Student: A tryptophan in a loop stands out at this site on the target, a muconolactone isomerase domain-containing protein from Intrasporangiaceae. The binder is a nanobody.

The target sequence is: MKVLAISSNIGDTSALLADEAAEVDDLVRRGIALQVLVKADWSGAALLLEVPDLETARATVVALPIAAHGLTRFELTPVVEVPTPGSGDAGRAAEPRGHAG

The starting nanobody is: QVKLEESGGGLVQAGGSLRLSCAASGRTSSLVNVGWFRQTPGKERELVAAIRLSVGSTHYADSVKGRFTISRDNAKSTVYLQMNSLKPEDTAVYYCAAGDKPLLFDYWGPGTQVTVSS

Modelled complex:
């Protein structure tokens, strides 16, 4: 399932940003974070998560360094993707043809 | 590939000012943020100030708010850190860092020493 996780910082996160970046990069490499956005004003971030359930989504984000230190709060919203006209351009242009050689 | 190089470090008396510069070269069009980090011996690097290149919004560590200002020169791909009212506690190696992902700082300069004497 997909979960939109939006954070709102409640303290100074400056000392944890490097650790946070490393952990979010790990989530991206593992396919758990499909998209990462940051608020333009530095007040938080948005993660689009691919997880089995909401409990796993919550466990994932509360383990991130900033949340684990009590300096941000996440709001979690289960979502479903809605195709938009013309947005299917990505069509995975490099999609492999899947020949079992 | 992005190359970063800091300049403007040195020795200054407490209460004084320094301006650090970070020149970026290479594939700089993909960069989304630039930040200044500092490190004292035996401690991990801490973010001091950062700017989002597209919108110009800034962020500061609490310890430097009101004293340090990050800015950029769009024409030359240079980012500055104006450091005013310097304290001995600001003594550190200052690193310019940049990233092409929102939370990451993947490119780092070699660092410049700032020493604030009492």
């Amino acid at each position: 399932m997909k979960v939109l996780a939006i954070s709102s910082n409640i303290g100074d996160t400056s000392a944890l940003l490097a650790d946070e970046a490393a952990e979010v990069d790990d989530l991206v490499r593992r396919g758990i974070a499909l998209q990462v956005l940051v608020k333009a004003d530095w007040s938080g971030a948005a993660l689009l998560l691919e997880v089995p359930d909401l409990e796993t989504a919550r466990a994932t984000v509360v383990a991130l360094p900033i949340a684990a230190h009590g300096l941000t709060r996440f709001e979690l919203t289960p979502v479903v993707e809605v195709p938009t006209p013309g947005s299917g351009d990505a069509g995975r242009a490099a999609e492999p043809r899947g020949h079992a050689g | 590939q992005v190359k970063l190089e800091e300049s403007g470090g040195g020795l200054v008396q407490a209460g004084g000012s320094l301006r650090l510069s970070c020149a970026a070269s290479g594939r700089t069009s993909s960069l989304v943020n630039v930040g200044w980090f500092r490190q004292t011996p035996g401690k991990e690097r801490e973010l001091v100030a950062a700017i989002r290149l597209s919108v110009g919004s800034t962020h500061y560590a609490d310890s430097v708010k009101g004293r340090f200002t990050i800015s950029r020169d769009n024409a030359k791909s240079t980012v500055y850190l104006q450091m005013n009212s310097l304290k001995p506690e600001d003594t550190a190696v200052y690193y310019c860092a940049a990233g092409d992902k929102p939370l990451l700082f993947d490119y780092w300069g070699p660092g410049t020493q700032v020493t604030v004497s009492s």

How do they meet?

Tutor: Every structure and outcome here is a computed prediction, with no experimental measurement behind it. Numbering is sequential along each chain and follows no antibody scheme.

That tryptophan is the target's Trp42, and the binder's CDR2 loop meets it with Ala50, Arg52, Ser57 and His59. In CDR3, Pro102 and Leu103 rest on the target's strand residue Val38, while Lys101 forms a salt bridge with Asp25 on a target helix. Each variant changes the binder and is compared with the incumbent, the best design so far.

Student: After Ser57 to Thr in CDR2, does binding go down?

Tutor: No, it is predicted to stay level. Serine hydrogen-bonds to the backbone of target Ala40 and, through its own backbone, to target Trp42. Threonine keeps both bonds and adds packing against Ala40, and a backbone hydrogen bond appears between binder Leu47 and target Ser14. These additions bring no clear gain, so Ser57 stays.

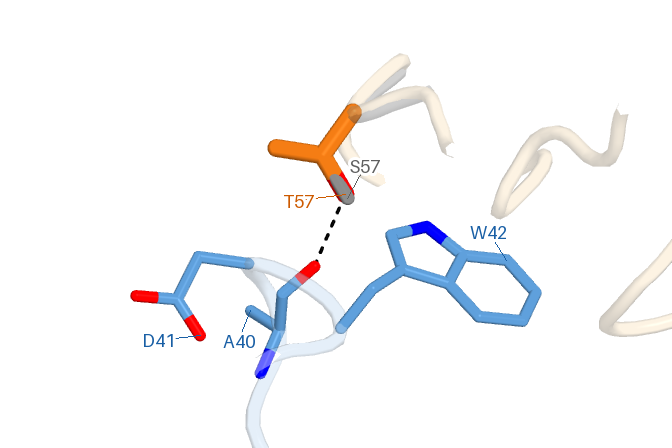
Ser57 to Thr, with the old side chain gray, the new one orange, and target Ala40, Asp41 and Trp42 blue. Throughout, dashed lines are the polar contacts of just the one model drawn; the text counts only contacts that most of the models share.

Student: After Thr58 to Trp, next door, how well does the nanobody bind?

Tutor: Less well than before, the prediction says. Threonine only grazes target Trp42, and with tryptophan the complex has no reliable modelled arrangement. The large ring may be hard to accommodate, but the contacts do not establish that.

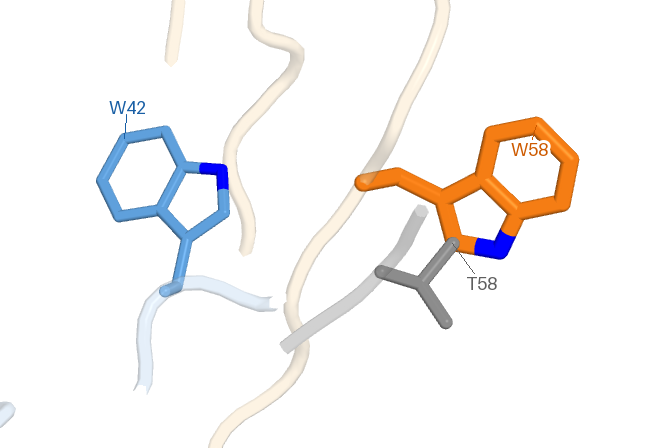
Thr58 to Trp, shown with target Trp42.

Student: Does Leu104 to Ile in CDR3 make it bind better?

Tutor: No, computed binding stays about the same. Leucine lies against Ala21 and Asp25 on the target helix. Isoleucine keeps only the Asp25 contact, while the backbone bond between binder Leu47 and target Ser14 appears again. Moving the branch point of a nonpolar side chain seems to matter little here, and the incumbent stands.

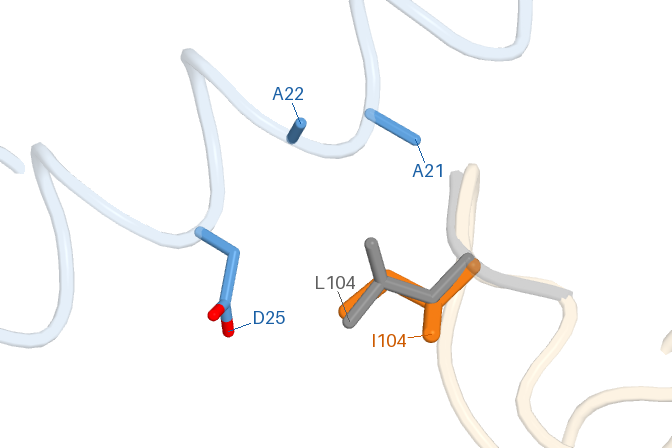
Leu104 to Ile, shown with target Ala21, Ala22 and Asp25.

Student: What's the verdict on Arg52 to Leu in CDR2?

Tutor: Unfavourable, with weaker predicted binding. Arginine stretches across target Val38, Ala40 and Trp42 and hydrogen-bonds to the backbone of target Lys39. The leucine variant cannot be placed on the target with confidence. Its side chain cannot make that bond and may cover too little of the patch to compensate.

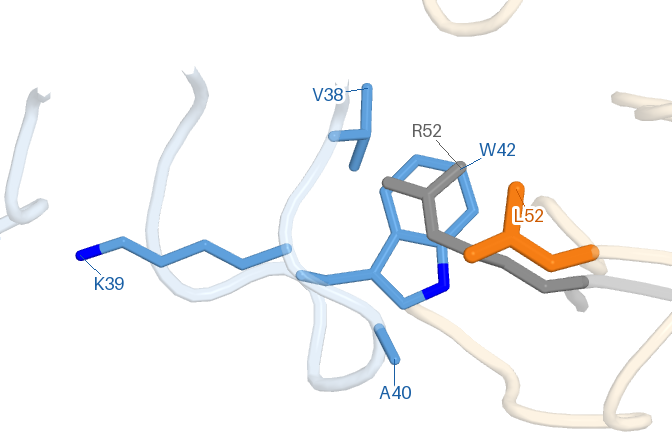
Arg52 to Leu, shown with target Val38, Lys39, Ala40 and Trp42.

Student: Does binding drop after His59 to Tyr, also in CDR2?

Tutor: No, it is expected to hold level. Either ring sits against target Trp42, and the hydrogen bond moves from target Ser14 to target Asp12. That looks like an even trade between polar aromatic side chains, so His59 remains.

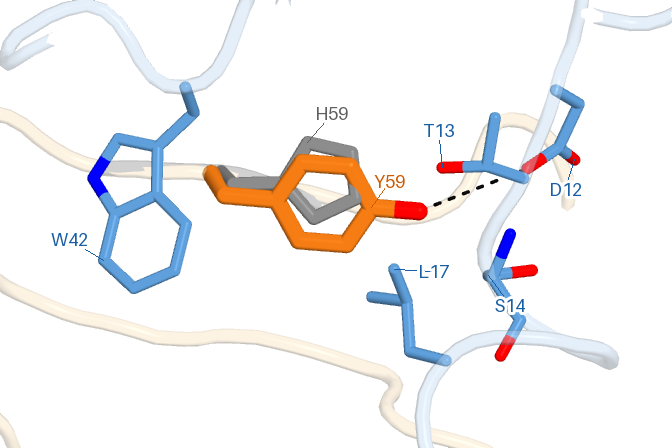
His59 to Tyr, shown with target Asp12, Ser14, Leu17 and Trp42.

Student: How well does it bind after Asn33 to Gly in CDR1?

Tutor: Probably about as well as before, going by the prediction. Asparagine only brushes target Trp42, and glycine makes no lasting contact, so there seems to be little to lose. The starting design is still the incumbent.

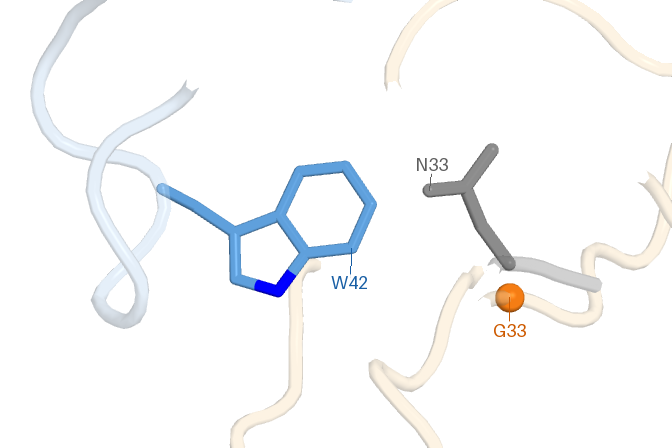
Asn33 to Gly, shown with target Trp42.

Student: Does Arg52 to Phe improve binding?

Tutor: Yes, predicted binding goes up. Phenylalanine gives up the hydrogen bond to target Lys39 but still covers target Val38, Ala40 and Trp42. Binder Ser57 gains a further hydrogen bond to Trp42, and binder Leu103 picks up Trp42 while leaving target Val24.

A broad, flat ring plausibly suits this nonpolar patch. Since leucine does worse than arginine, being hydrophobic is evidently not enough. This variant becomes the incumbent.

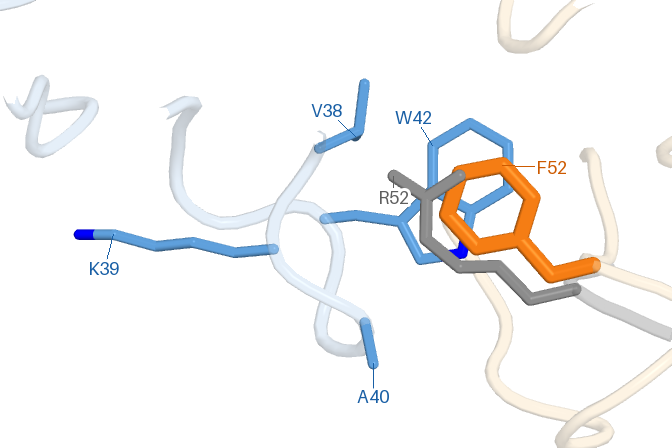
Arg52 to Phe, shown with target Val38, Lys39, Ala40 and Trp42.

Student: What's the verdict on Phe52 to Val?

Tutor: Strongly unfavourable, with far weaker computed binding. The ring that spans target Val38, Ala40 and Trp42 is gone, and no dependable bound structure emerges. Valine is probably too short to cover that surface, which agrees with the leucine result.

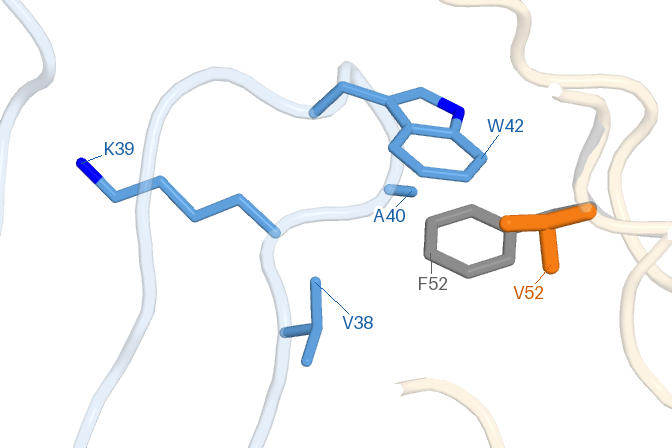
Phe52 to Val, laid onto the incumbent's pose, with target Val38, Lys39, Ala40 and Trp42.

Student: After Ser57 to Tyr, does binding go down?

Tutor: Yes, it is predicted to fall. Tyrosine leans on target Ala40 and Asp41, but serine's hydrogen bonds to target Ala40 and Trp42 disappear. Given that threonine is tolerated in the starting design, this position seems to suit a small side chain with its hydroxyl near the backbone.

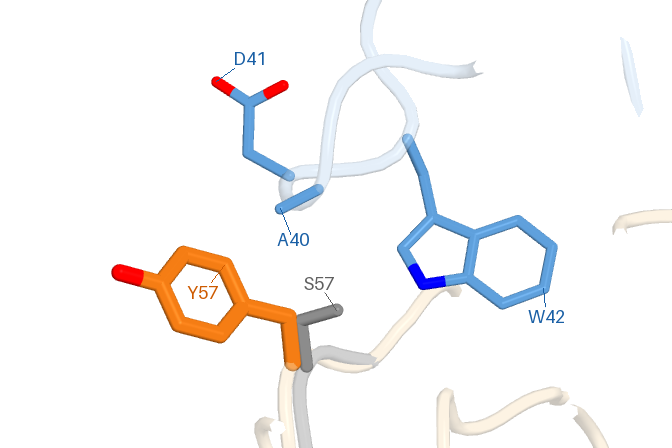
Ser57 to Tyr, shown with target Ala40, Asp41 and Trp42.

Student: With Ala50 to Ile in CDR2, how well does it bind?

Tutor: Far less well, as modelled. Alanine sits directly against target Trp42, whereas the isoleucine variant finds no convincing position on the target. The likely reading is that a methyl group leaves room for the tryptophan ring and a larger, branched group crowds it.

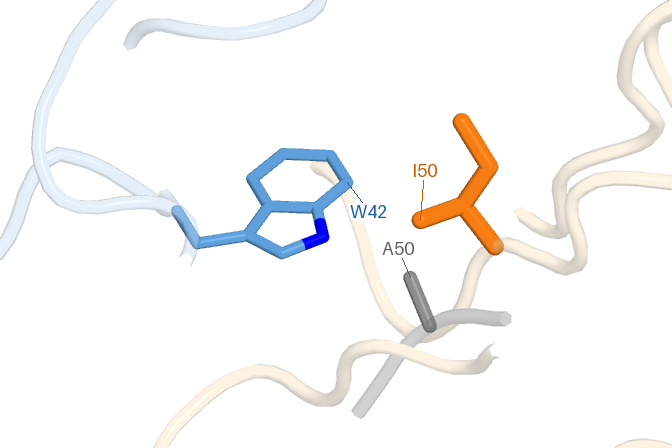
Ala50 to Ile, shown with target Trp42.

Student: Does the neighbouring substitution, Ile51 to Phe, make it bind better?

Tutor: No, it is expected to bind far worse. Isoleucine has only marginal contact with target Trp42, and the variant's placement is uncertain, so contacts do not explain the loss. This position usually points into a nanobody's core, where a ring might disturb the support for CDR2.

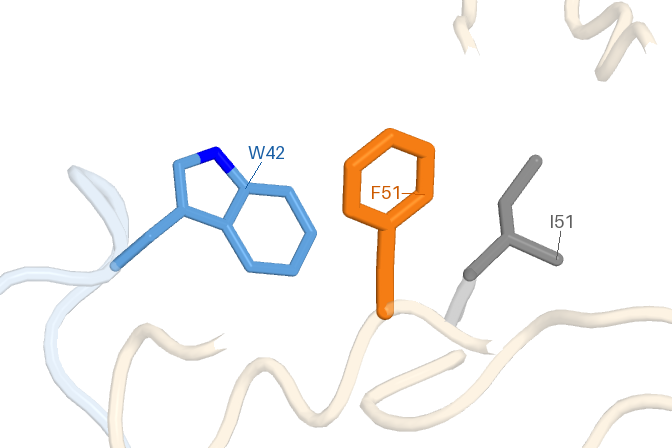
Ile51 to Phe, shown with target Trp42.

Student: What's the verdict on Thr58 to Ile?

Tutor: Unfavourable: modelled binding weakens. Both side chains merely skim target Trp42. The variant even adds contact between binder Glu46 and target Ala15, plus the backbone bond between binder Leu47 and target Ser14. The contacts leave the decline unexplained, and they show that touching more of the target need not make a better design.

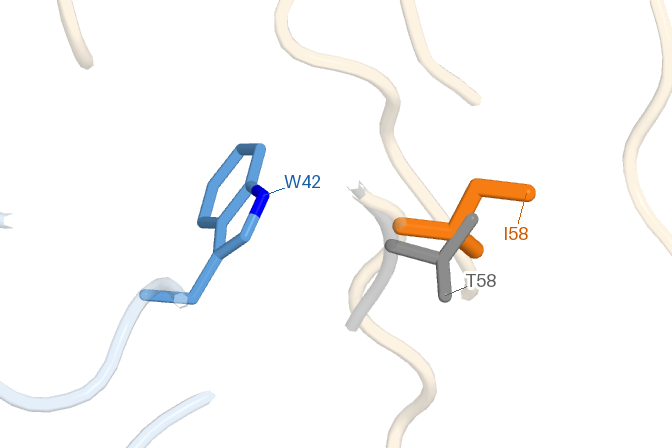
Thr58 to Ile, shown with target Trp42.

Student: Does binding fall after Thr58 to Tyr?

Tutor: Yes, the predicted fall is large. Threonine's faint contact with target Trp42 gives way to a complex with no trustworthy arrangement. Tryptophan, isoleucine and tyrosine all do worse here, so threonine's small size or the position of its hydroxyl may help shape CDR2. The incumbent still differs from the start only by Phe52.

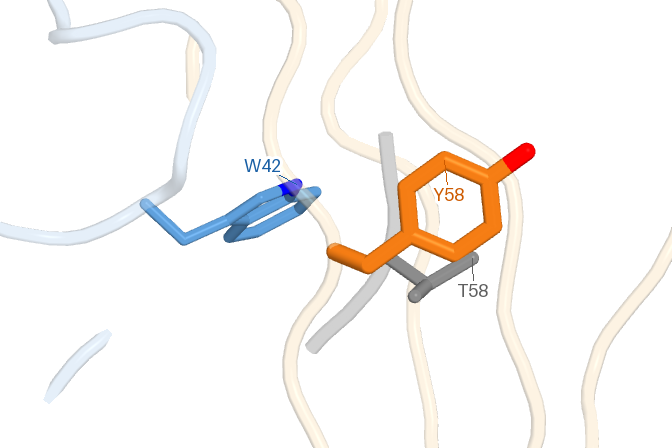
Thr58 to Tyr, laid onto the incumbent's pose, with target Trp42.

Student: After Leu104 to His, how well does it bind?

Tutor: Far better than before, by the prediction. In the incumbent, leucine contacts only target Ala21. Histidine keeps that contact, lies against target Asp25 and hydrogen-bonds to it.

This stretch of helix offers a methyl group beside a carboxylate. Histidine's ring can rest on the first and donate a hydrogen bond to the second, a bond that leucine and isoleucine side chains cannot make. That plausibly explains the gain, and His104 joins Phe52 in the incumbent.

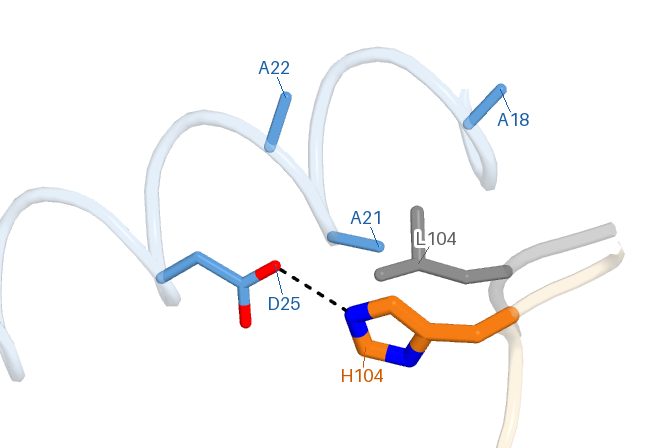
Leu104 to His, shown with target Ala18, Ala21, Ala22 and Asp25.

Student: Does Leu103 to Tyr in CDR3 strengthen binding?

Tutor: Yes, computed binding goes up. Leucine touches target Val38 and Trp42, and tyrosine holds both while also reaching target Leu17. The longer aromatic side chain appears to fill more of the nonpolar surface where helix, strand and loop meet. Tyr103 is carried forward.

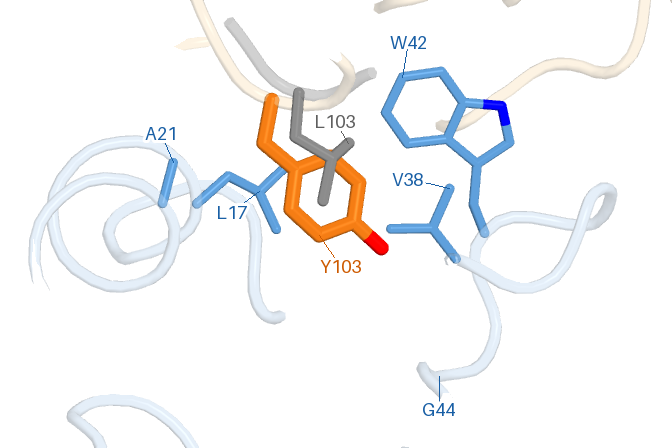
Leu103 to Tyr, shown with target Leu17, Ala21, Val38, Trp42 and Gly44.

Student: What's the verdict on Phe52 to Pro?

Tutor: Very unfavourable, with far weaker binding expected. The substitution removes the aromatic cover over target Val38, Ala40 and Trp42, and no well-defined complex results. Proline has little reach and also restricts the backbone, and either could contribute. Phe52 stays.

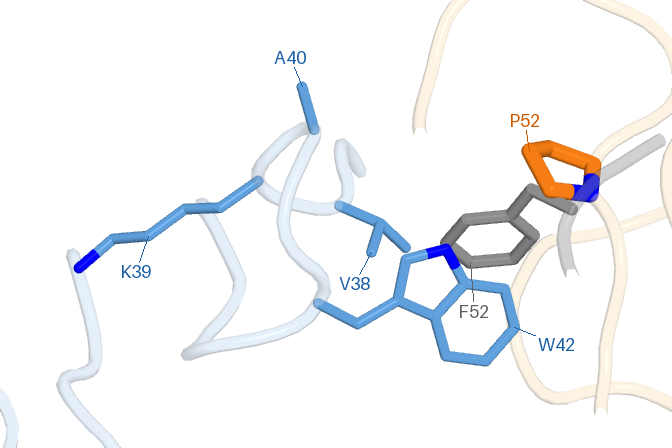
Phe52 to Pro, shown with target Val38, Lys39, Ala40 and Trp42.

Student: Which design comes out best overall?

Tutor: The one combining Arg52 to Phe, Leu103 to Tyr and Leu104 to His. It is predicted to bind far better than the start, and its interface is modelled with confidence.

Its sequence is: QVKLEESGGGLVQAGGSLRLSCAASGRTSSLVNVGWFRQTPGKERELVAAIFLSVGSTHYADSVKGRFTISRDNAKSTVYLQMNSLKPEDTAVYYCAAGDKPYHFDYWGPGTQVTVSS

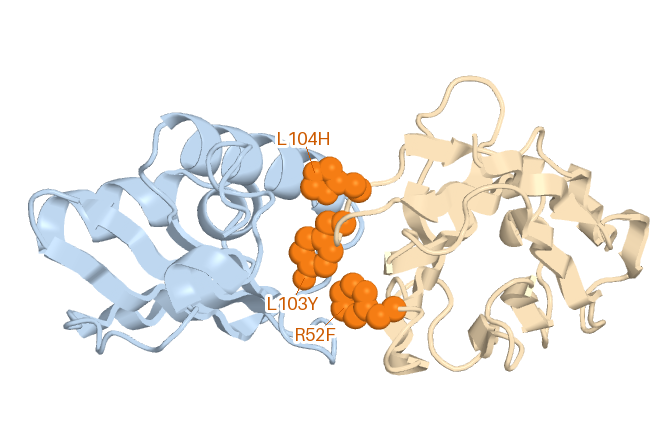
The whole final complex, with the target pale blue, the binder pale orange, and the changed side chains Phe52, Tyr103 and His104 as orange spheres.

Student: So what does this target want from a binder?

Tutor: The predictions favour aromatic cover around the target's Trp42 and Val38, with binder Phe52 extending to target Ala40 and binder Tyr103 to target Leu17. Beside those rings, they favour small binder residues: Ala50 against the tryptophan, and serine or threonine at 57 to hydrogen-bond with its loop. At binder position 59, histidine and tyrosine serve about equally.

On the helix, they favour polar partners for target Asp25. Binder His104 supplies a hydrogen bond and the largest predicted gain, alongside the salt bridge from binder Lys101. That lysine, Pro102 and the framework contacts from Leu47 and Asp62 all persist, though no variant tests their importance.

The predictions argue against leucine, valine or proline at binder position 52, and against extra bulk such as isoleucine at 50 or tyrosine at 57. They also favour keeping the binder's Ile51 and Thr58, which hardly meet the target yet lose predicted binding with every replacement tried.